Mutations in a minibinder against a cyanobacterial carrier domain-containing protein

The binder covered a surface formed mainly by two parts of its target, a carrier domain-containing protein from Cyanophyceae. One was the largely helical N-terminal stretch, which presented aromatic and leucine side chains. The other was a loop and adjoining helix farther along the chain, where hydrophobic residues lay beside aspartates.

Target sequence: MWRKLTSLFHSLSSYSDLSPDLGMRRRINQALRSRPSLAPSEWYEYFWRQRGVSRDVAALIYTRMEHYSGLNFSRVVPGDRLEEDLKISLVSWFDWHLSLCDDFQQKFGVDLSECFDLHALKTVEELMLFLDRQLLPINH

The starting design was a 69-residue minibinder with four helices: MDEAERFLEEVRSELKRRSSPEEYERIISSLEEAENARDFLERLLQATAGHRKRFKPVIKKVRSYFYRR

In silico complex, binder last:
């Protein structure tokens, strides 16, 4: 039953389409070079503290989004649009949002898999606010 | 049994355990049509939409195998 798939998955070329668009990644990183680079604590203090996003959420996104996308997240700002400006789903592996749900659950114990709708979140700010809101106690 | 065969048999077994017979047959039929690893994973994600908690361990097993290649 699965013999065609077995043969398929012996071939390294069967995995090539899992790879991100490295040319686009380079182009976006080149555009980001015109911006200041902020250390993790500076990124939190300058953009997220006054927006009510916790330090722990900011630290997670600073590190993990760079890991998924290969983009220099130290230069990303709250107004950046995830798909229109950063091309995040093109420059990351295509199911990076599943990795984010896993990393968030590992760090905070909260399962996002039923409520995380990537198409509803346009900007980095919207993503950050959504994630931080998931940490609020039920009776607050 | 080689590594790919073992992987696929484990995936099939897990899908069978977590599915009704009709659901299992639909998922397997879709996965058999896959042309590459990305297509296989996309088909798995589509076929398990709305039931992600039930199938999460299978999805993780598949992603782990594919992204280590």
């Amino acid at each position: 039953m699965w013999r065609k798939l077995t043969s398929l998955f012996h071939s390294l070329s069967s995995y090539s389409d899992l790879s991100p668009d490295l040319g686009m990644r380079r182009r976006i990183n080149q555009a980001l070079r015109s911006r200041p680079s902020l250390a993790p604590s500076e990124w939190y203090e300058y953009f997220w503290r006054q927006r009510g996003v916790s330090r722990d959420v900011a630290a997670l996104i600073y590190t993990r989004m760079e890991h998924y996308s290969g983009l220099n997240f130290s230069r990303v700002v709250p107004g950046d649009r995830l798909e229109e400006d950063l091309k995040i789903s093109l420059v990351s592996w295509f199911d990076w949002h599943l990795s984010l749900c896993d990393d968030f659950q590992q760090k905070f114990g909260v399962d996002l898999s039923e409520c995380f709708d990537l198409h509803a979140l346009k900007t980095v700010e919207e993503l950050m606010l959504f994630l931080d809101r998931q940490l609020l106690p039920i009776n607050h | 049994m080689d590594e790919a065969e073992r992987f696929l048999e484990e995936v099939r077994s897990e899908l069978k355990r977590r599915s009704s017979p009709e659901e299992y047959e639909r998922i397997i039929s879709s996965l058999e049509e896959a042309e590459n690893a990305r297509d296989f994973l996309e088909r798995l994600l589509q076929a398990t939409a709305g039931h992600r908690k039930r199938f999460k361990p299978v999805i993780k097993k598949v992603r782990s195998y594919f992204y280590r290649r």

All effects on binding reported here, like the structures behind them, came from computational prediction and were not measured in a laboratory. Each candidate was made from, and compared with, the best design up to that point, called the parent. Mutations always refer to the binder.

(1) The A37I/E42W candidate had a predicted hold on the target neither firmer nor looser than the parent's. At the start of helix 3, A37 had made a backbone hydrogen bond with target S14 and touched Y15 and L18. Isoleucine reached target L8 and F9 as well but lacked that bond, while W42 left target F94 for L118 and H119. Gains and losses may have cancelled, and the starting design remained the parent.

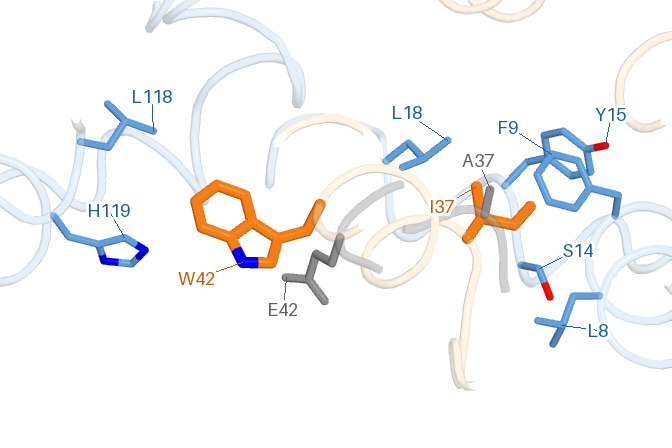
A37I and E42W with target F9, S14, Y15, L118 and H119, showing old side chains in gray, new ones in orange and target residues in blue. Throughout, dashed lines are the polar contacts of just the one model drawn; the description keeps to bonds found in a majority of the models.

(2) L45Y with Q46D was predicted to make a tighter binder than the parent. In helix 3, L45 had touched only target L98, whereas tyrosine also lay against F94 and D95 and hydrogen-bonded to D95. A ring tipped with a hydroxyl plausibly suited this mixed hydrophobic and acidic patch. Position 46 had no lasting target contact before or after, although the two effects were not separated. Both mutations were carried forward.

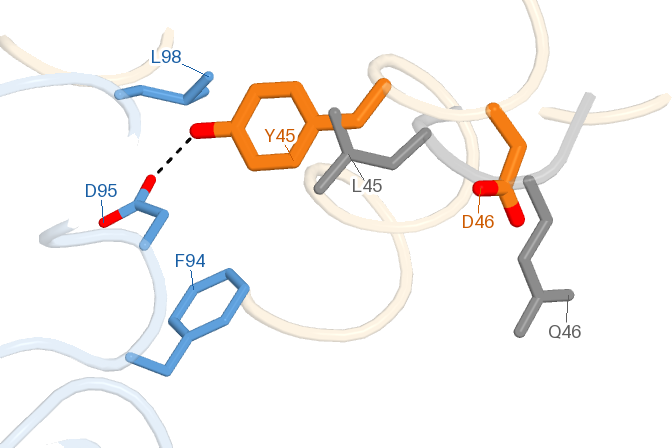
L45Y and Q46D with target F94, D95 and L98.

(3) Binding was computed for N36S, which neither helped nor hurt. In the loop before helix 3, serine kept the hydrogen bond to target D17 and gave up asparagine's contact with S14. A small polar side chain appeared sufficient here, and the parent was unchanged.

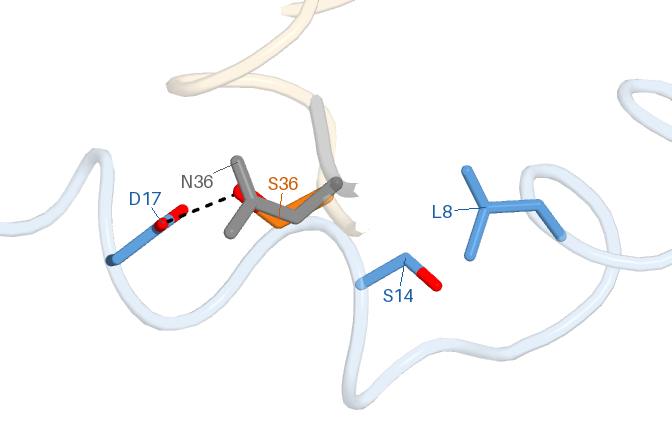
N36S with target L8, S14 and D17.

(4) The L41G/R69M candidate formed a modelled complex less tight than the parent's. Glycine removed the helix 3 side chain that had rested on target F94, leaving only a glancing contact, and methionine at the binder's C terminus lost arginine's contact with target Y15. Either loss could have mattered, as could glycine's tendency to destabilize helices. Neither mutation was kept.

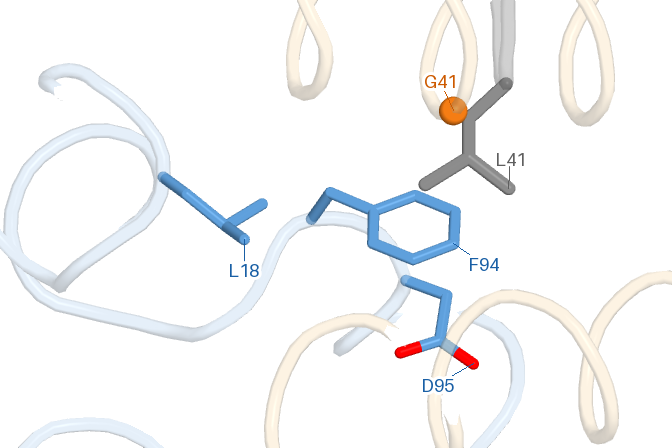
L41G with target L18, F94 and D95.

(5) R63I, if tested, would be expected to come out behind the parent. From helix 4, arginine had formed a salt bridge with target D95 and a hydrogen bond to S99. Isoleucine still touched D95 but could supply neither interaction, which probably explained the decline. Binder A37 also lost its backbone bond with target S14. Arginine was retained.

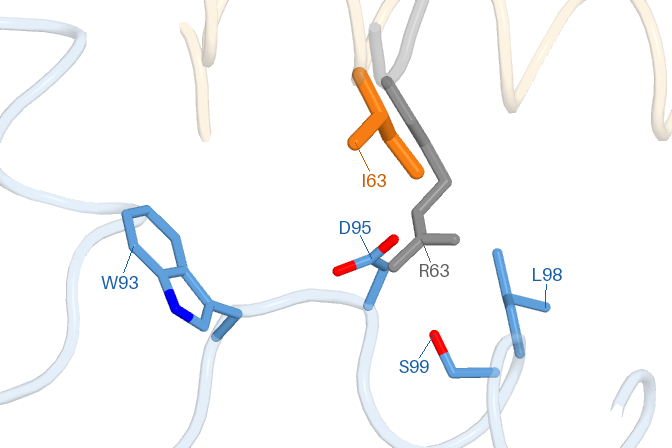
R63I with target W93, D95, L98 and S99.

(6) Judged against the parent, A37P had a looser predicted hold on the target. Proline touched target F9, S14 and Y15, but alanine's contact with L18 and its backbone hydrogen bond with S14 were gone. Proline has no amide hydrogen to donate, and its new packing apparently did not compensate. The mutation was dropped.

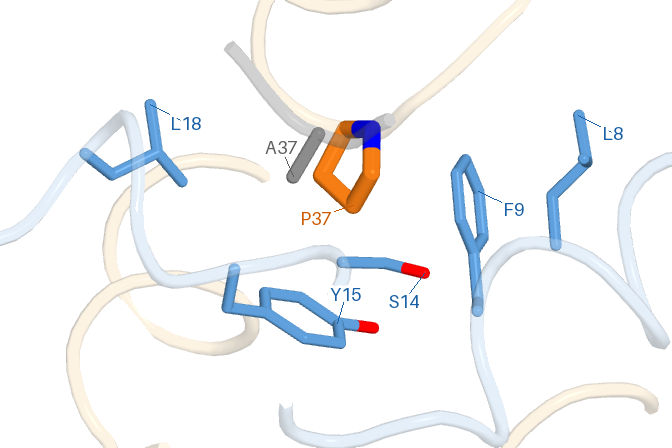
A37P with target F9, S14, Y15 and L18.

(7) F66L was predicted to make the binder looser than the parent. Both side chains at this helix 4 position touched target F9, Y15 and L18, so the contact partners alone did not explain the result. The larger, flat phenylalanine may have fitted this aromatic cluster more closely, and it stayed in place.

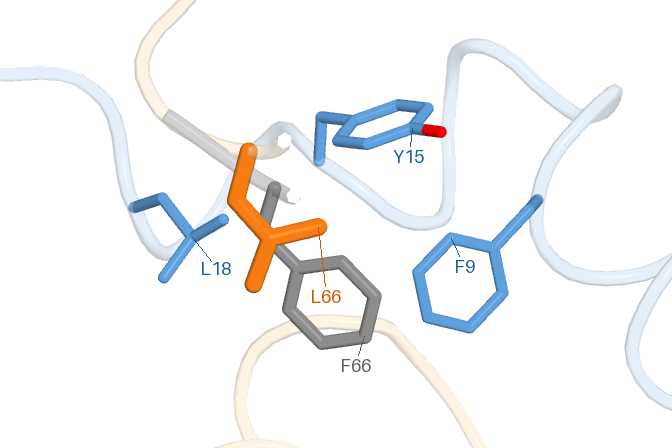
F66L with target F9, Y15 and L18.

(8) Binding was modelled for L8M with R38Y, which hurt it severely. In the parent, L8 in helix 1 sat among target W2, L5, T6 and F9, and R38 in helix 3 lay against target D17 and F94. The candidate could not be placed reliably on the target, so no new contacts could be described or either mutation singled out. Both were discarded.

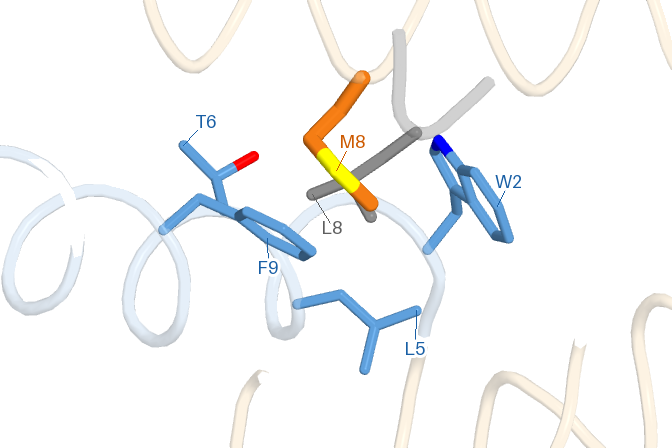
L8M with target W2, L5, T6 and F9.

(9) The A37P/F40L candidate was computed to bind less tightly than the parent. Proline again removed the backbone bond with target S14, this time touching only L18. Farther along helix 3, L40 kept target L5 and F9 but no longer reached W2 as phenylalanine had. Because A37P was unfavorable alone, the cost of F40L remained uncertain. The pair was not retained.

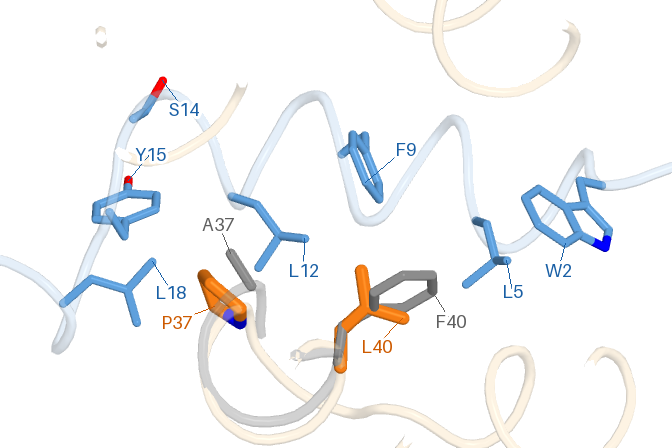
A37P and F40L with target W2, L5, F9, S14 and L18.

(10) R38Y with F66L would be expected to fall far behind the parent in a test. No dependable binding arrangement emerged, leaving unknown what became of R38's contacts with target D17 and F94, or F66's with target F9, Y15 and L18. F66L alone had done less harm, and candidate 8 had also carried R38Y, which suggested that position 38 tolerated tyrosine poorly. The parent stood.

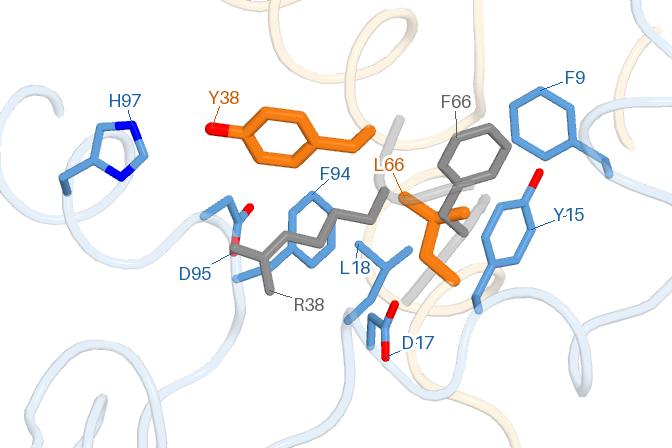
R38Y and F66L with target F9, Y15, D17, L18 and F94.

(11) With E32Y, the modelled hold on the target was no firmer or looser than the parent's. The helix 2 glutamate had touched target M1 and W2 and hydrogen-bonded to the W2 backbone. Tyrosine instead lay against M1 and K4. The exchange at this end of the target seemed roughly even and was not adopted.

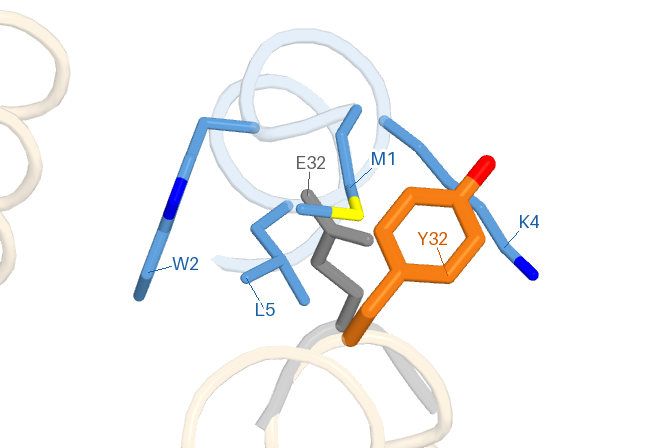
E32Y with target M1, W2, K4 and L5.

(12) L41F made the binder tighter than the parent, according to the prediction. Leucine had touched only target F94, whereas phenylalanine extended from helix 3 across F94, D95 and L98, and binder Y45 gained a contact with target H97. The ring probably filled this patch more completely, outweighing the loss of hydrogen bonds to target W2 elsewhere. This candidate became the parent.

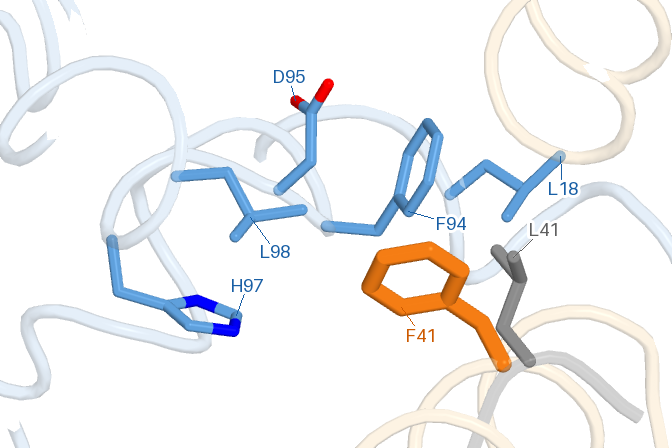
L41F with target F94, D95, H97 and L98.

(13) N36S was evaluated together with I59M, and the pair helped predicted binding. S36 again kept the bond to target D17 and lost the S14 contact, while binder R38 gained a backbone hydrogen bond to D17. Position 59 in helix 4 only grazed target L98 with either side chain. The neutral result for N36S in an earlier parent hinted at a role for I59M or the combination, but the contacts did not settle this. Both were carried forward.

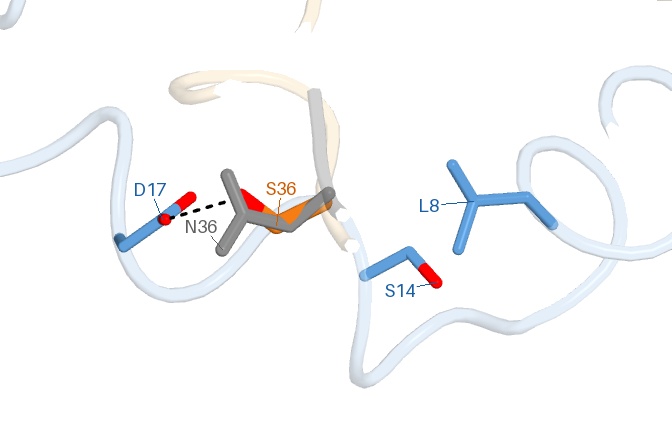
N36S alongside target L8, S14 and D17.

(14) The modelled complex of the L31I/Y67R candidate was about as tight as the parent's. Position 31 in helix 2 touched target W2 with either side chain. In helix 4, Y67 had lain against target W93, F94 and D95 and hydrogen-bonded to D95, whereas arginine kept the F94 contact and formed a salt bridge with D95. Charge pairing may have offset the reduced packing. Neither mutation was adopted.

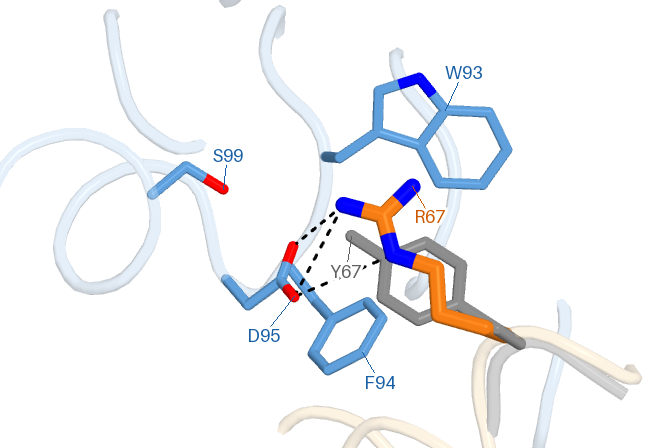
Y67R with target W93, F94, D95 and S99.

(15) Y67R alone, if tested, would be expected to finish level with the parent. Arginine again exchanged tyrosine's broader packing and hydrogen bond for a salt bridge with target D95, while still touching F94. This supported the view that either way of engaging D95 served, and implied that L31I had mattered little. Tyrosine was kept.

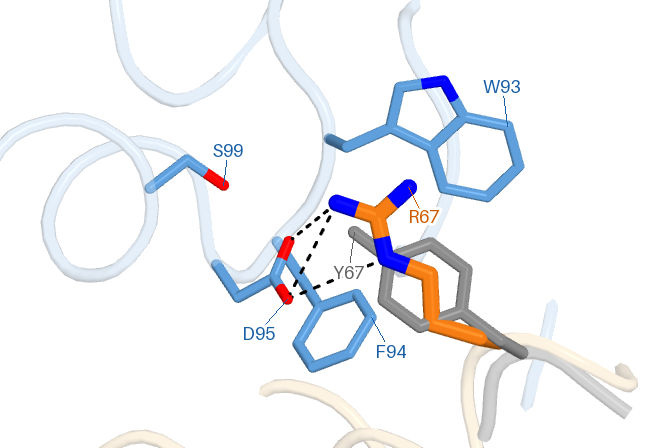
The single mutation Y67R with target W93, F94 and D95.

(16) Compared with the parent, R38N had a looser computed hold on the target. Asparagine preserved the hydrogen bond from the binder's backbone to target D17 and still touched that residue. It lost arginine's bonds to the backbones of target D17 and S89, along with the F94 contact. The site seemed to need arginine's combination of reach and hydrogen-bond donors, which tyrosine also lacked, and R38 stayed.

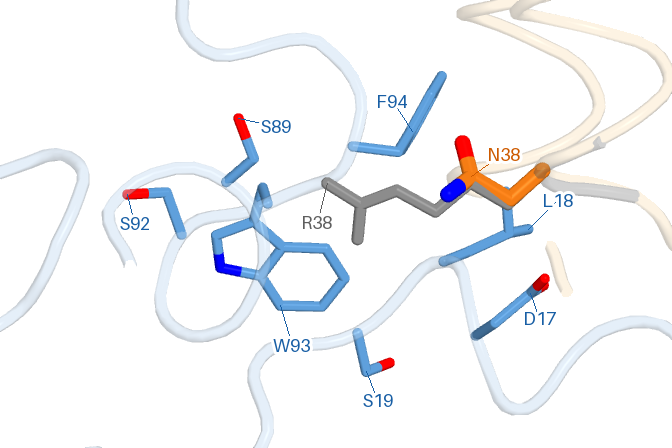
R38N with target D17, S89 and F94.

(17) F41L, which restored the starting residue, was predicted to make a far looser binder than the parent. Leucine touched target L18 and F94 but not D95 or L98. Nearby, binder S36 lost its hydrogen bond to target D17, and binder R38 lost its backbone bond to D17 and its F94 contact. The ring may therefore have helped seat this end of helix 3 as well as filling space. F41 was retained.

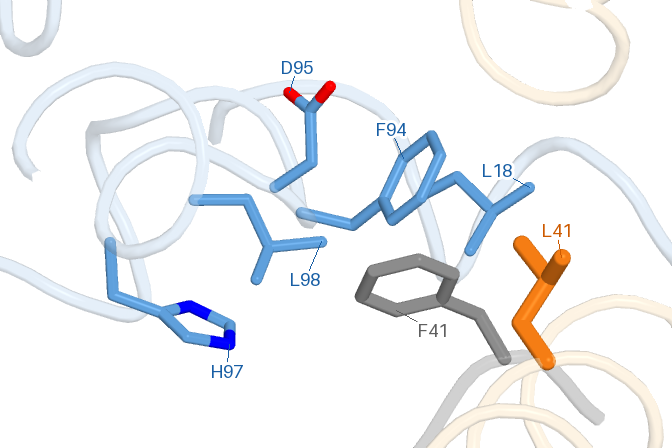
F41L with target L18, F94, D95 and L98.

(18) Binding was computed for A37Q with R69E, which hurt it greatly. Glutamine reached target F9 and formed hydrogen bonds with D17 and the L8 backbone, but lost alanine's backbone bond with S14 and its contacts with Y15 and L18. The terminal glutamate did not maintain arginine's contact with target Y15, and binder F66 lost Y15 too. Disrupted packing around Y15 was a plausible cause, although neither mutation was isolated. Both were rejected.

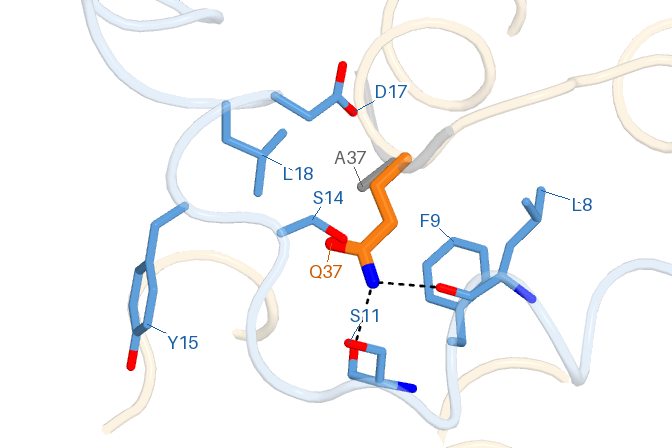
A37Q with target L8, F9, S14, Y15, D17 and L18.

The best design overall was candidate 13, which carried N36S, L41F, L45Y, Q46D and I59M and was predicted to bind far better than the starting design.

Final sequence: MDEAERFLEEVRSELKRRSSPEEYERIISSLEEAESARDFFERLYDATAGHRKRFKPVMKKVRSYFYRR

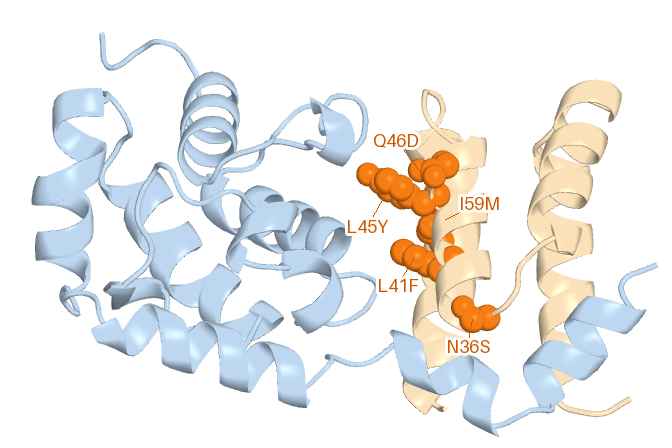
The whole final complex, with the target in pale blue, the binder in pale orange and side chains that differ from the start as orange spheres.

Taken together, the predictions favored aromatic side chains on binder helix 3 facing the target patch from F94 to L98. Phenylalanine at position 41 had the clearest support, having been compared with leucine in both directions. Tyrosine at 45 was favored in combination with Q46D and finally rested on target H97 and L98, without its earlier bond to D95. Around this patch, the models preferred arginine at binder position 38, reaching the backbones of target D17 and S89, and at 63, pairing with target D95 and D102.

Against the target's N-terminal stretch, the predictions favored keeping alanine at binder position 37, with its backbone bond to target S14, and phenylalanine at 66, against target F9, Y15 and L18. Binder L8 and F40 covered target L5 and F9, and binder R69 touched Y15, although none was mutated alone. Binder positions 31, 32, 36 and 67 accepted the alternatives tried, and isoleucine at 37 was tolerated alongside E42W. The predictions argued against proline at 37, asparagine or tyrosine at 38, isoleucine at 63, and replacing the rings at 41 or 66 with smaller side chains.